Q: The target is a YwqK family antitoxin from an unclassified Hymenobacter.

Target sequence: MLIGLAVIVAACTATPPTGRFDRLGQRQGRHRAYYDDARTQLLTRGRYRHGQPVGRWRYYALAGELQRQERYRRHGFSDVTYYYPSGQVARRGRARVIDEPSGAHFFWLGEWQHFSPAGTLDSVQRYELGKHLSTRYLTDKRKLPER

Starting minibinder: MSLQEISEEAGRIKFIVLKQSENKLLLRAPLPKTPSDGKNINILLAITKLSEDEVRVSVNVFTEEGELKEKFEMVIKAEDVASTVKEIIKKVLS

The two are predicted to dock like this:
Amino acid sequence: MLIGLAVIVAACTATPPTGRFDRLGQRQGRHRAYYDDARTQLLTRGRYRHGQPVGRWRYYALAGELQRQERYRRHGFSDVTYYYPSGQVARRGRARVIDEPSGAHFFWLGEWQHFSPAGTLDSVQRYELGKHLSTRYLTDKRKLPER
Amino acid sequence: MSLQEISEEAGRIKFIVLKQSENKLLLRAPLPKTPSDGKNINILLAITKLSEDEVRVSVNVFTEEGELKEKFEMVIKAEDVASTVKEIIKKVLS
């Protein structure tokens, strides 16, 4: 019985349709995006529920290391972490997307922590609507390595 | 082409669907500017259905931290959204 090996393989492989949808037509389940059309270099992975991105969404560099993670919260808020290529935390804070008649806006807000490659908290920056307001340094700049 | 079909196309071309309703689709693409750059930009697309044939596409491009770099808007045929979005990404990342 050979009713098309291609059909059987397609039905049996975990090649997910790009748009899983619930019964209301809203996105549901796993999501992946790639740098290339051959889908060999992962750019993004995450999950949807009821048409909303939920949980942790991960973003990768072309070379494959994790660059950024976004954890989605209610009301367009997210907790964002950026990483050095080593996997150490580089910076983290909060972001928000709002959808207004004048257009959709993305911005950092509140306090953003910035770390050295060695994992030391170097500074805290404050943002409002994506605008940098201030920086508080936790290390003496005179002690920083010479470039 | 319906907003659901547009949403399926956008998923293939690196957008995250933030919200979908009967007449509006909100998409975000947080893309690295270059393959080696640890910084990203944020492209936000709001696609609004105007008729059976036409949609308004509003594009806001933000820096990593959310400073607006570029803003523009167009009315196009629904069937042209996927190609238009690809051109927008190419332009913004160039």

All structures and binding effects here come from computer prediction, with nothing measured in a laboratory. What does L44I do to the binder?

A: Predicted binding is essentially unchanged, so the starting design remains the current lead. This strand position keeps touching the target's A104 and F106 but loses H105 as the binder shifts. Either greasy side chain seems adequate.

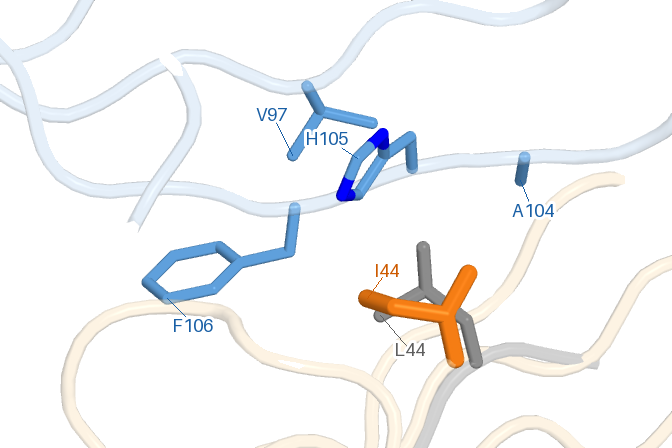
L44I near the target's A104, H105 and F106, with the old side chain gray, the new one orange and target residues blue. In every panel, a dashed line is a polar contact in that particular model; some don't hold up in repeat predictions, and the text doesn't count them.

Q: What about F15D/V17L/P35I/N42Y?

A: Predicted binding is sharply reduced. The binder's V17, on the first strand, lay against the target's R27 and Y48, with a backbone hydrogen bond to Y48. L17 holds neither, and D15 and I35 find no stable partner. Y42 trades the target's F106 for R68. Losing the strand's anchor may matter, though no change is isolated.

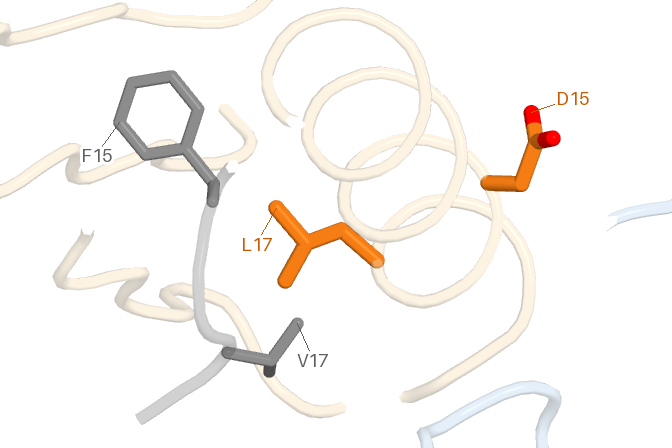
V17L and F15D, with the old binder overlaid on the new pose and no target residue close enough to draw.

Q: And I16V?

A: It leaves predicted binding about level and is not kept. The shorter side chain, on the same strand, still meets the target's P53 and W57 while giving up Y48 and Y59, which suggests some slack here.

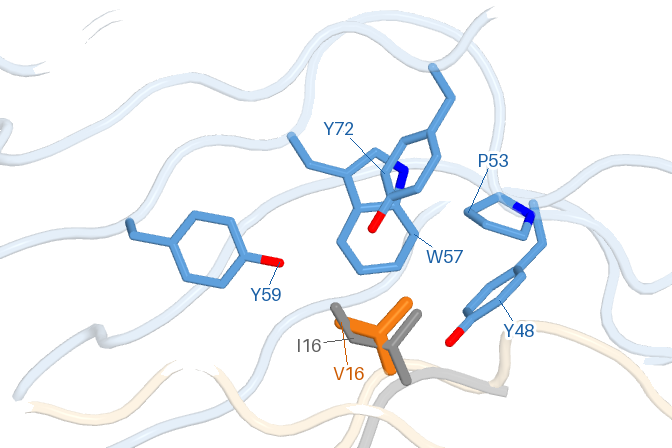
I16V beside the target's Y48, P53, W57 and Y59.

Q: How does E8P/L44Y/F62M/K71R fare?

A: Predicted binding is greatly reduced. P8 loses the target's F21, and proline tends to disrupt helices. M62 only grazes the target's H105 and F106, where the phenylalanine ring rested. Y44 also loses H105, while R71 keeps its hydrogen bond to the target's S102.

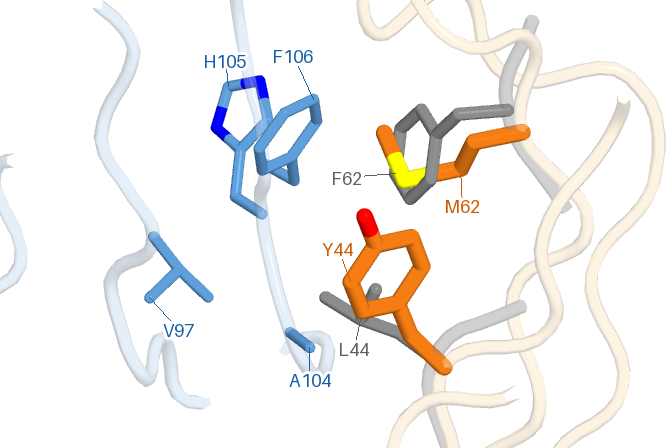
L44Y and F62M near the target's A104, H105 and F106.

Q: What follows from K14E/F62A/E65D/K71L?

A: This step reduces predicted binding. In a binder loop, E14 loses the hydrogen bond to the target's Y35 backbone. A62 leaves the target's H105 and F106, and L71 cannot hydrogen-bond to S102 as lysine did. A new bond from D65 to the target's Y127 apparently does not compensate.

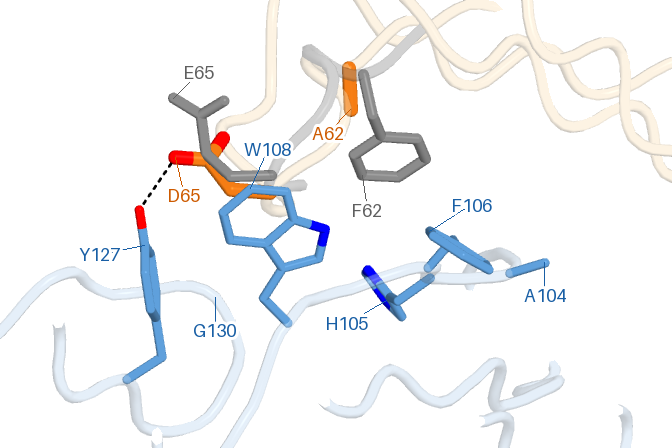
E65D and F62A with the target's H105, F106, W108 and Y127.

Q: What happens with G66Y?

A: Predicted binding is improved, and this becomes the current lead. The loop glycine only brushed the target, whereas tyrosine rests against the target's F106 and W108. A broad ring suits these aromatic neighbors and probably buries more surface. The binder also resettles, bringing its L18 onto F106.

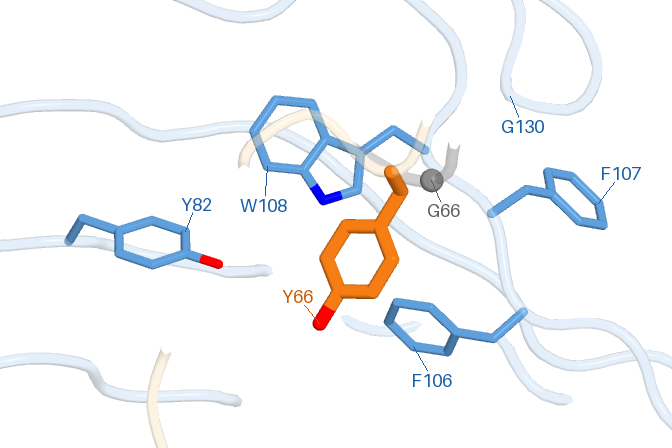
G66Y beside the target's F106 and W108.

Q: And Q4R/E8D/L26F/E65Q?

A: Predicted binding is improved, and all four changes enter the current lead. On the second strand, F26 adds the target's V97 and F106 to leucine's contacts with A104 and H105, plausibly covering that patch better. In the helix, R4 stays against the target's F21 and G25, and D8 keeps hydrogen bonding to T18. Salt bridges from position 8 to the target's R27 and from 65 to R91 disappear. No single change can be credited.

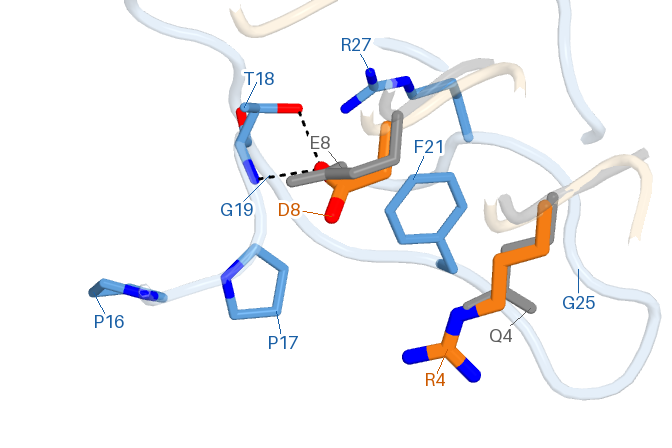
E8D and Q4R near the target's P17, T18, F21, G25 and R27.

Q: What does V17A/R28I/Q65H/E67D do?

A: Predicted binding is heavily reduced, and the binder cannot be placed reliably, so its new contacts are unknown. Alanine offers less surface to the target's R27 and Y48, and isoleucine cannot form R28's salt bridge with the target's E70. Either could contribute.

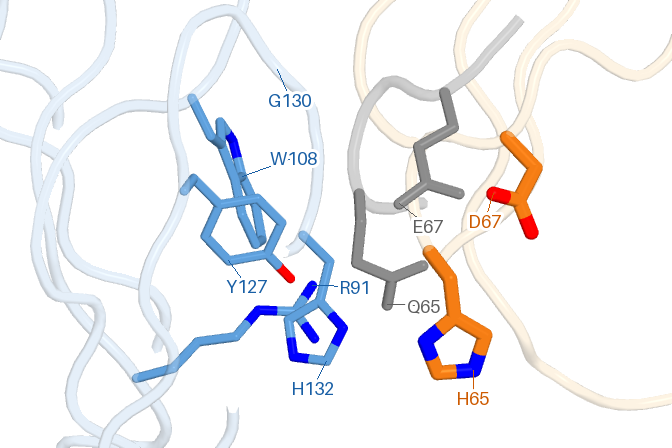
Q65H and E67D overlaid on the earlier design's pose, near the target's W108, Y127, G130 and H132.

Q: What about V17W?

A: It brings a large reduction in predicted binding. Tryptophan retains valine's contacts with the target's R27 and Y48, including the backbone hydrogen bond, and adds G51. The contacts do not explain this result.

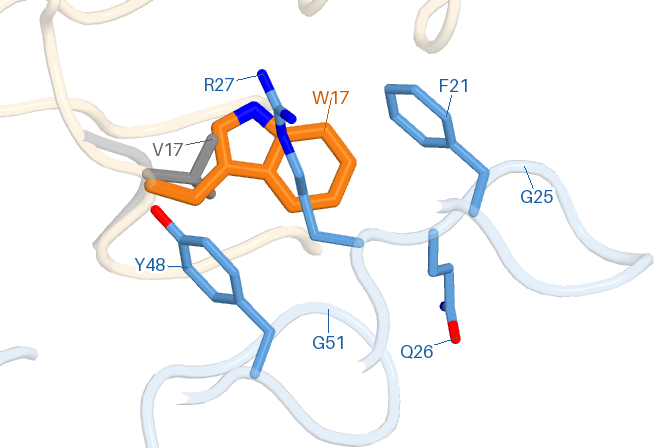
V17W among the target's R27, Y48 and G51.

Q: How does R4N/S7W/R12H/R28Y turn out?

A: Predicted binding is much reduced. In the helix, N4 gains hydrogen bonds, but W7 loses serine's bonds to the target's R27, and H12 leaves the target's T15, P16 and T18. Y28 hydrogen-bonds to the target's R68 and E70 but lacks the charge for a salt bridge.

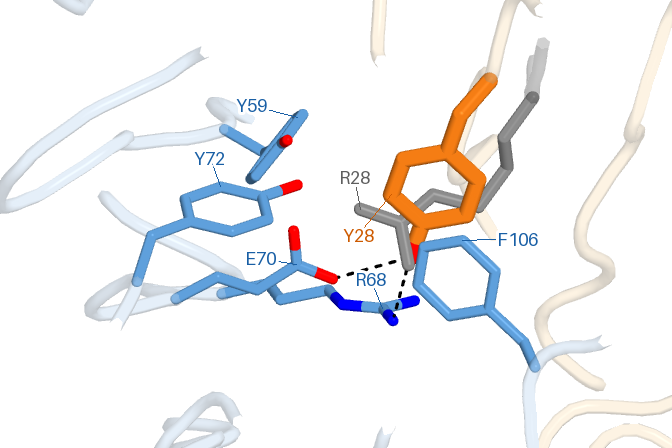
R28Y near the target's Y59, R68, E70 and F106.

Q: And S7N/D8E/P30L/L31F?

A: Again, predicted binding is strongly reduced. N7 and E8 preserve the helix's hydrogen bonds, so the loop is the likelier cause. There, L30 loses the target's L43 and a backbone hydrogen bond to R68, while F31 leaves L43 and Q67. Proline's rigidity may help shape this loop.

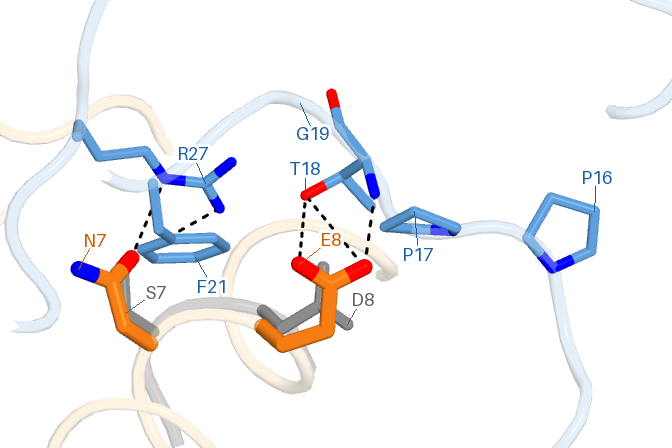
D8E and S7N near the target's P17, T18, F21 and R27.

Q: What comes of R12D/L18V/Q65R/E67G?

A: The step substantially reduces predicted binding. D12 loses arginine's hold on the target's T15, P16 and T18, and the shorter V18 no longer reaches F106. R65 gains hydrogen bonds but puts a positive charge near the target's R91, where repulsion is plausible.

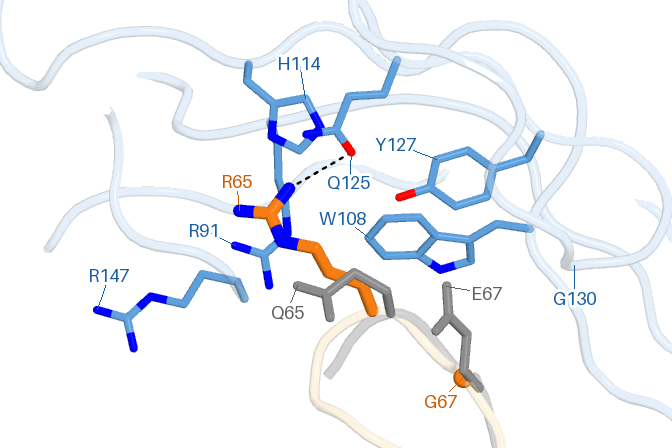
Q65R and E67G near the target's R91, W108, H114 and Q125.

Q: What about S7G/P32E/L44M/E67L?

A: Predicted binding is reduced by a wide margin. G7 loses the hydrogen bonds to the target's R27 and may loosen the helix, while E32 finds no lasting partner. M44 adds the target's A104, and L67 settles against G130 and K131, apparently without offsetting the losses.

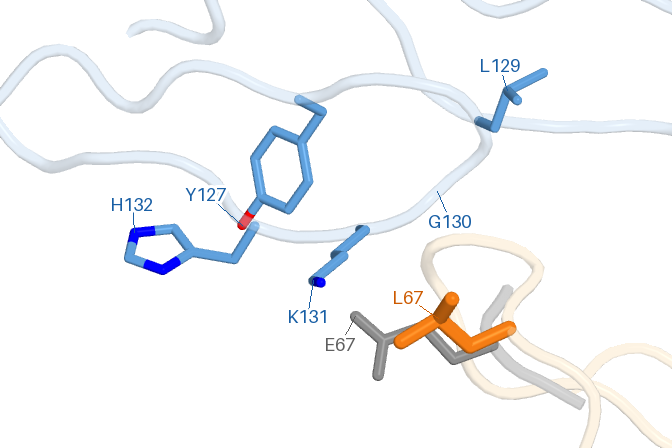
E67L beside the target's G130 and K131.

Q: How does D8E/K14Q/I16F/E67D fare?

A: The reduction in predicted binding is large. F16 leaves the target's W57 and Y59 for H31, A33, L43 and T44, perhaps because the ring does not fit isoleucine's place. E8 loses its hydrogen bonds to the target's T18, although it keeps them in other variants. Q14 preserves lysine's contacts.

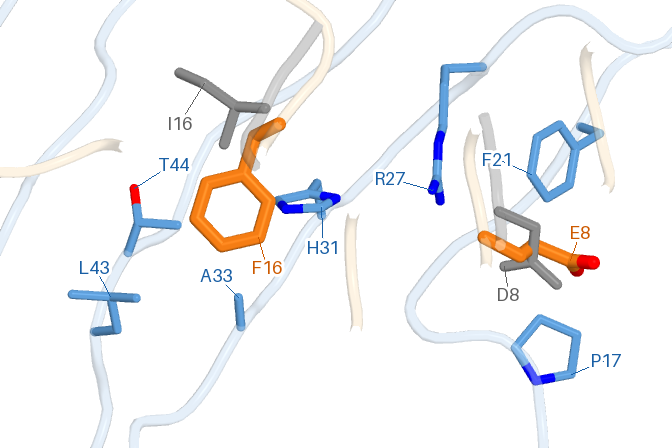
I16F and D8E with the target's F21, H31, A33, L43 and T44.

Q: And D8G/I16L/L18Y/E67K?

A: Here predicted binding is severely reduced. G8 gives up the target's P17, T18 and F21, and other helix contacts go as the binder moves. L16 abandons the target's W57 and Y59 for T44. Y18 reaches more of the target, but that seems insufficient.

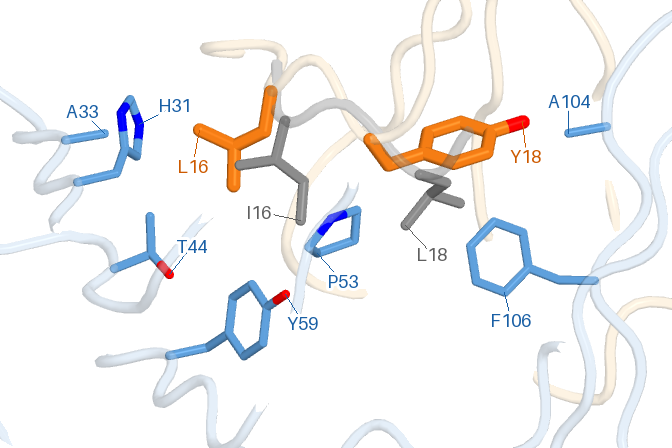
L18Y and I16L near the target's T44, P53, Y59, A104 and F106.

Q: What does R28V do?

A: This single change greatly reduces predicted binding. Valine, on the second strand, still touches the target's F106, but the salt bridge to E70 and hydrogen bond to Y59 vanish, and the binder shifts. Arginine's reach and charge probably outweigh any repulsion from the target's nearby R68, which also fits the steps containing R28I and R28Y.

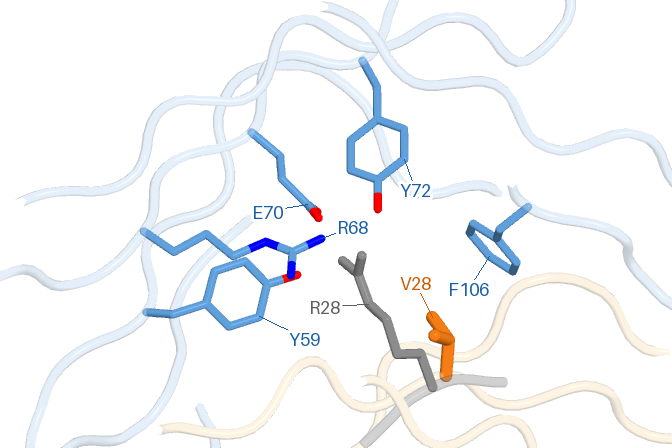
R28V near the target's Y59, R68, E70 and F106.

Q: Which design is best overall?

A: The one carrying Q4R/E8D/L26F/E65Q/G66Y. Its predicted binding is greatly improved over the start, and its interface is modelled with confidence.

Final sequence: MSLREISDEAGRIKFIVLKQSENKLFLRAPLPKTPSDGKNINILLAITKLSEDEVRVSVNVFTEQYELKEKFEMVIKAEDVASTVKEIIKKVLS

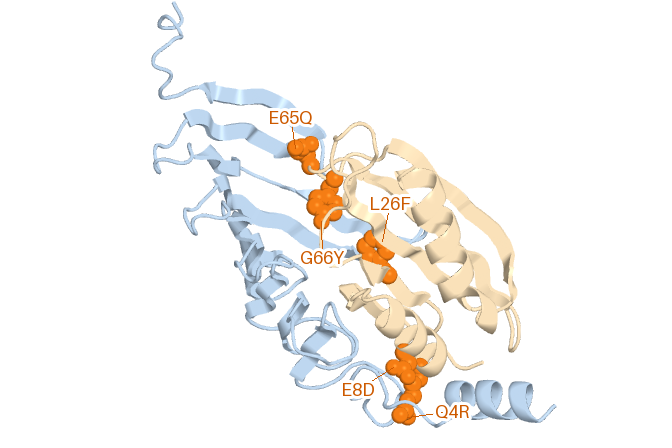
The final complex, with the target pale blue, the binder pale orange and side chains that differ from the start as orange spheres.

Q: What does this target want from a binder?

A: Single changes give the firmest guidance. The predictions favor tyrosine at binder position 66 against the target's F106 and W108, arginine at 28 paired with the target's E70, and compact valine at 17 beside the target's R27 and Y48. Leucine or isoleucine serves at 44, and isoleucine or valine at 16, at least in the starting design.

More tentatively, they favor the binder's hydrophobic L18 and F26 around the target's F106, hydrogen-bonding side chains at helix positions 7, 8 and 12 facing the target's P16, T18 and R27, and an intact P30 and L31 loop. They argue against tryptophan at 17 and losing the charge at 28 and, less certainly, against glycine or proline in the helix or a positive charge near the target's R91.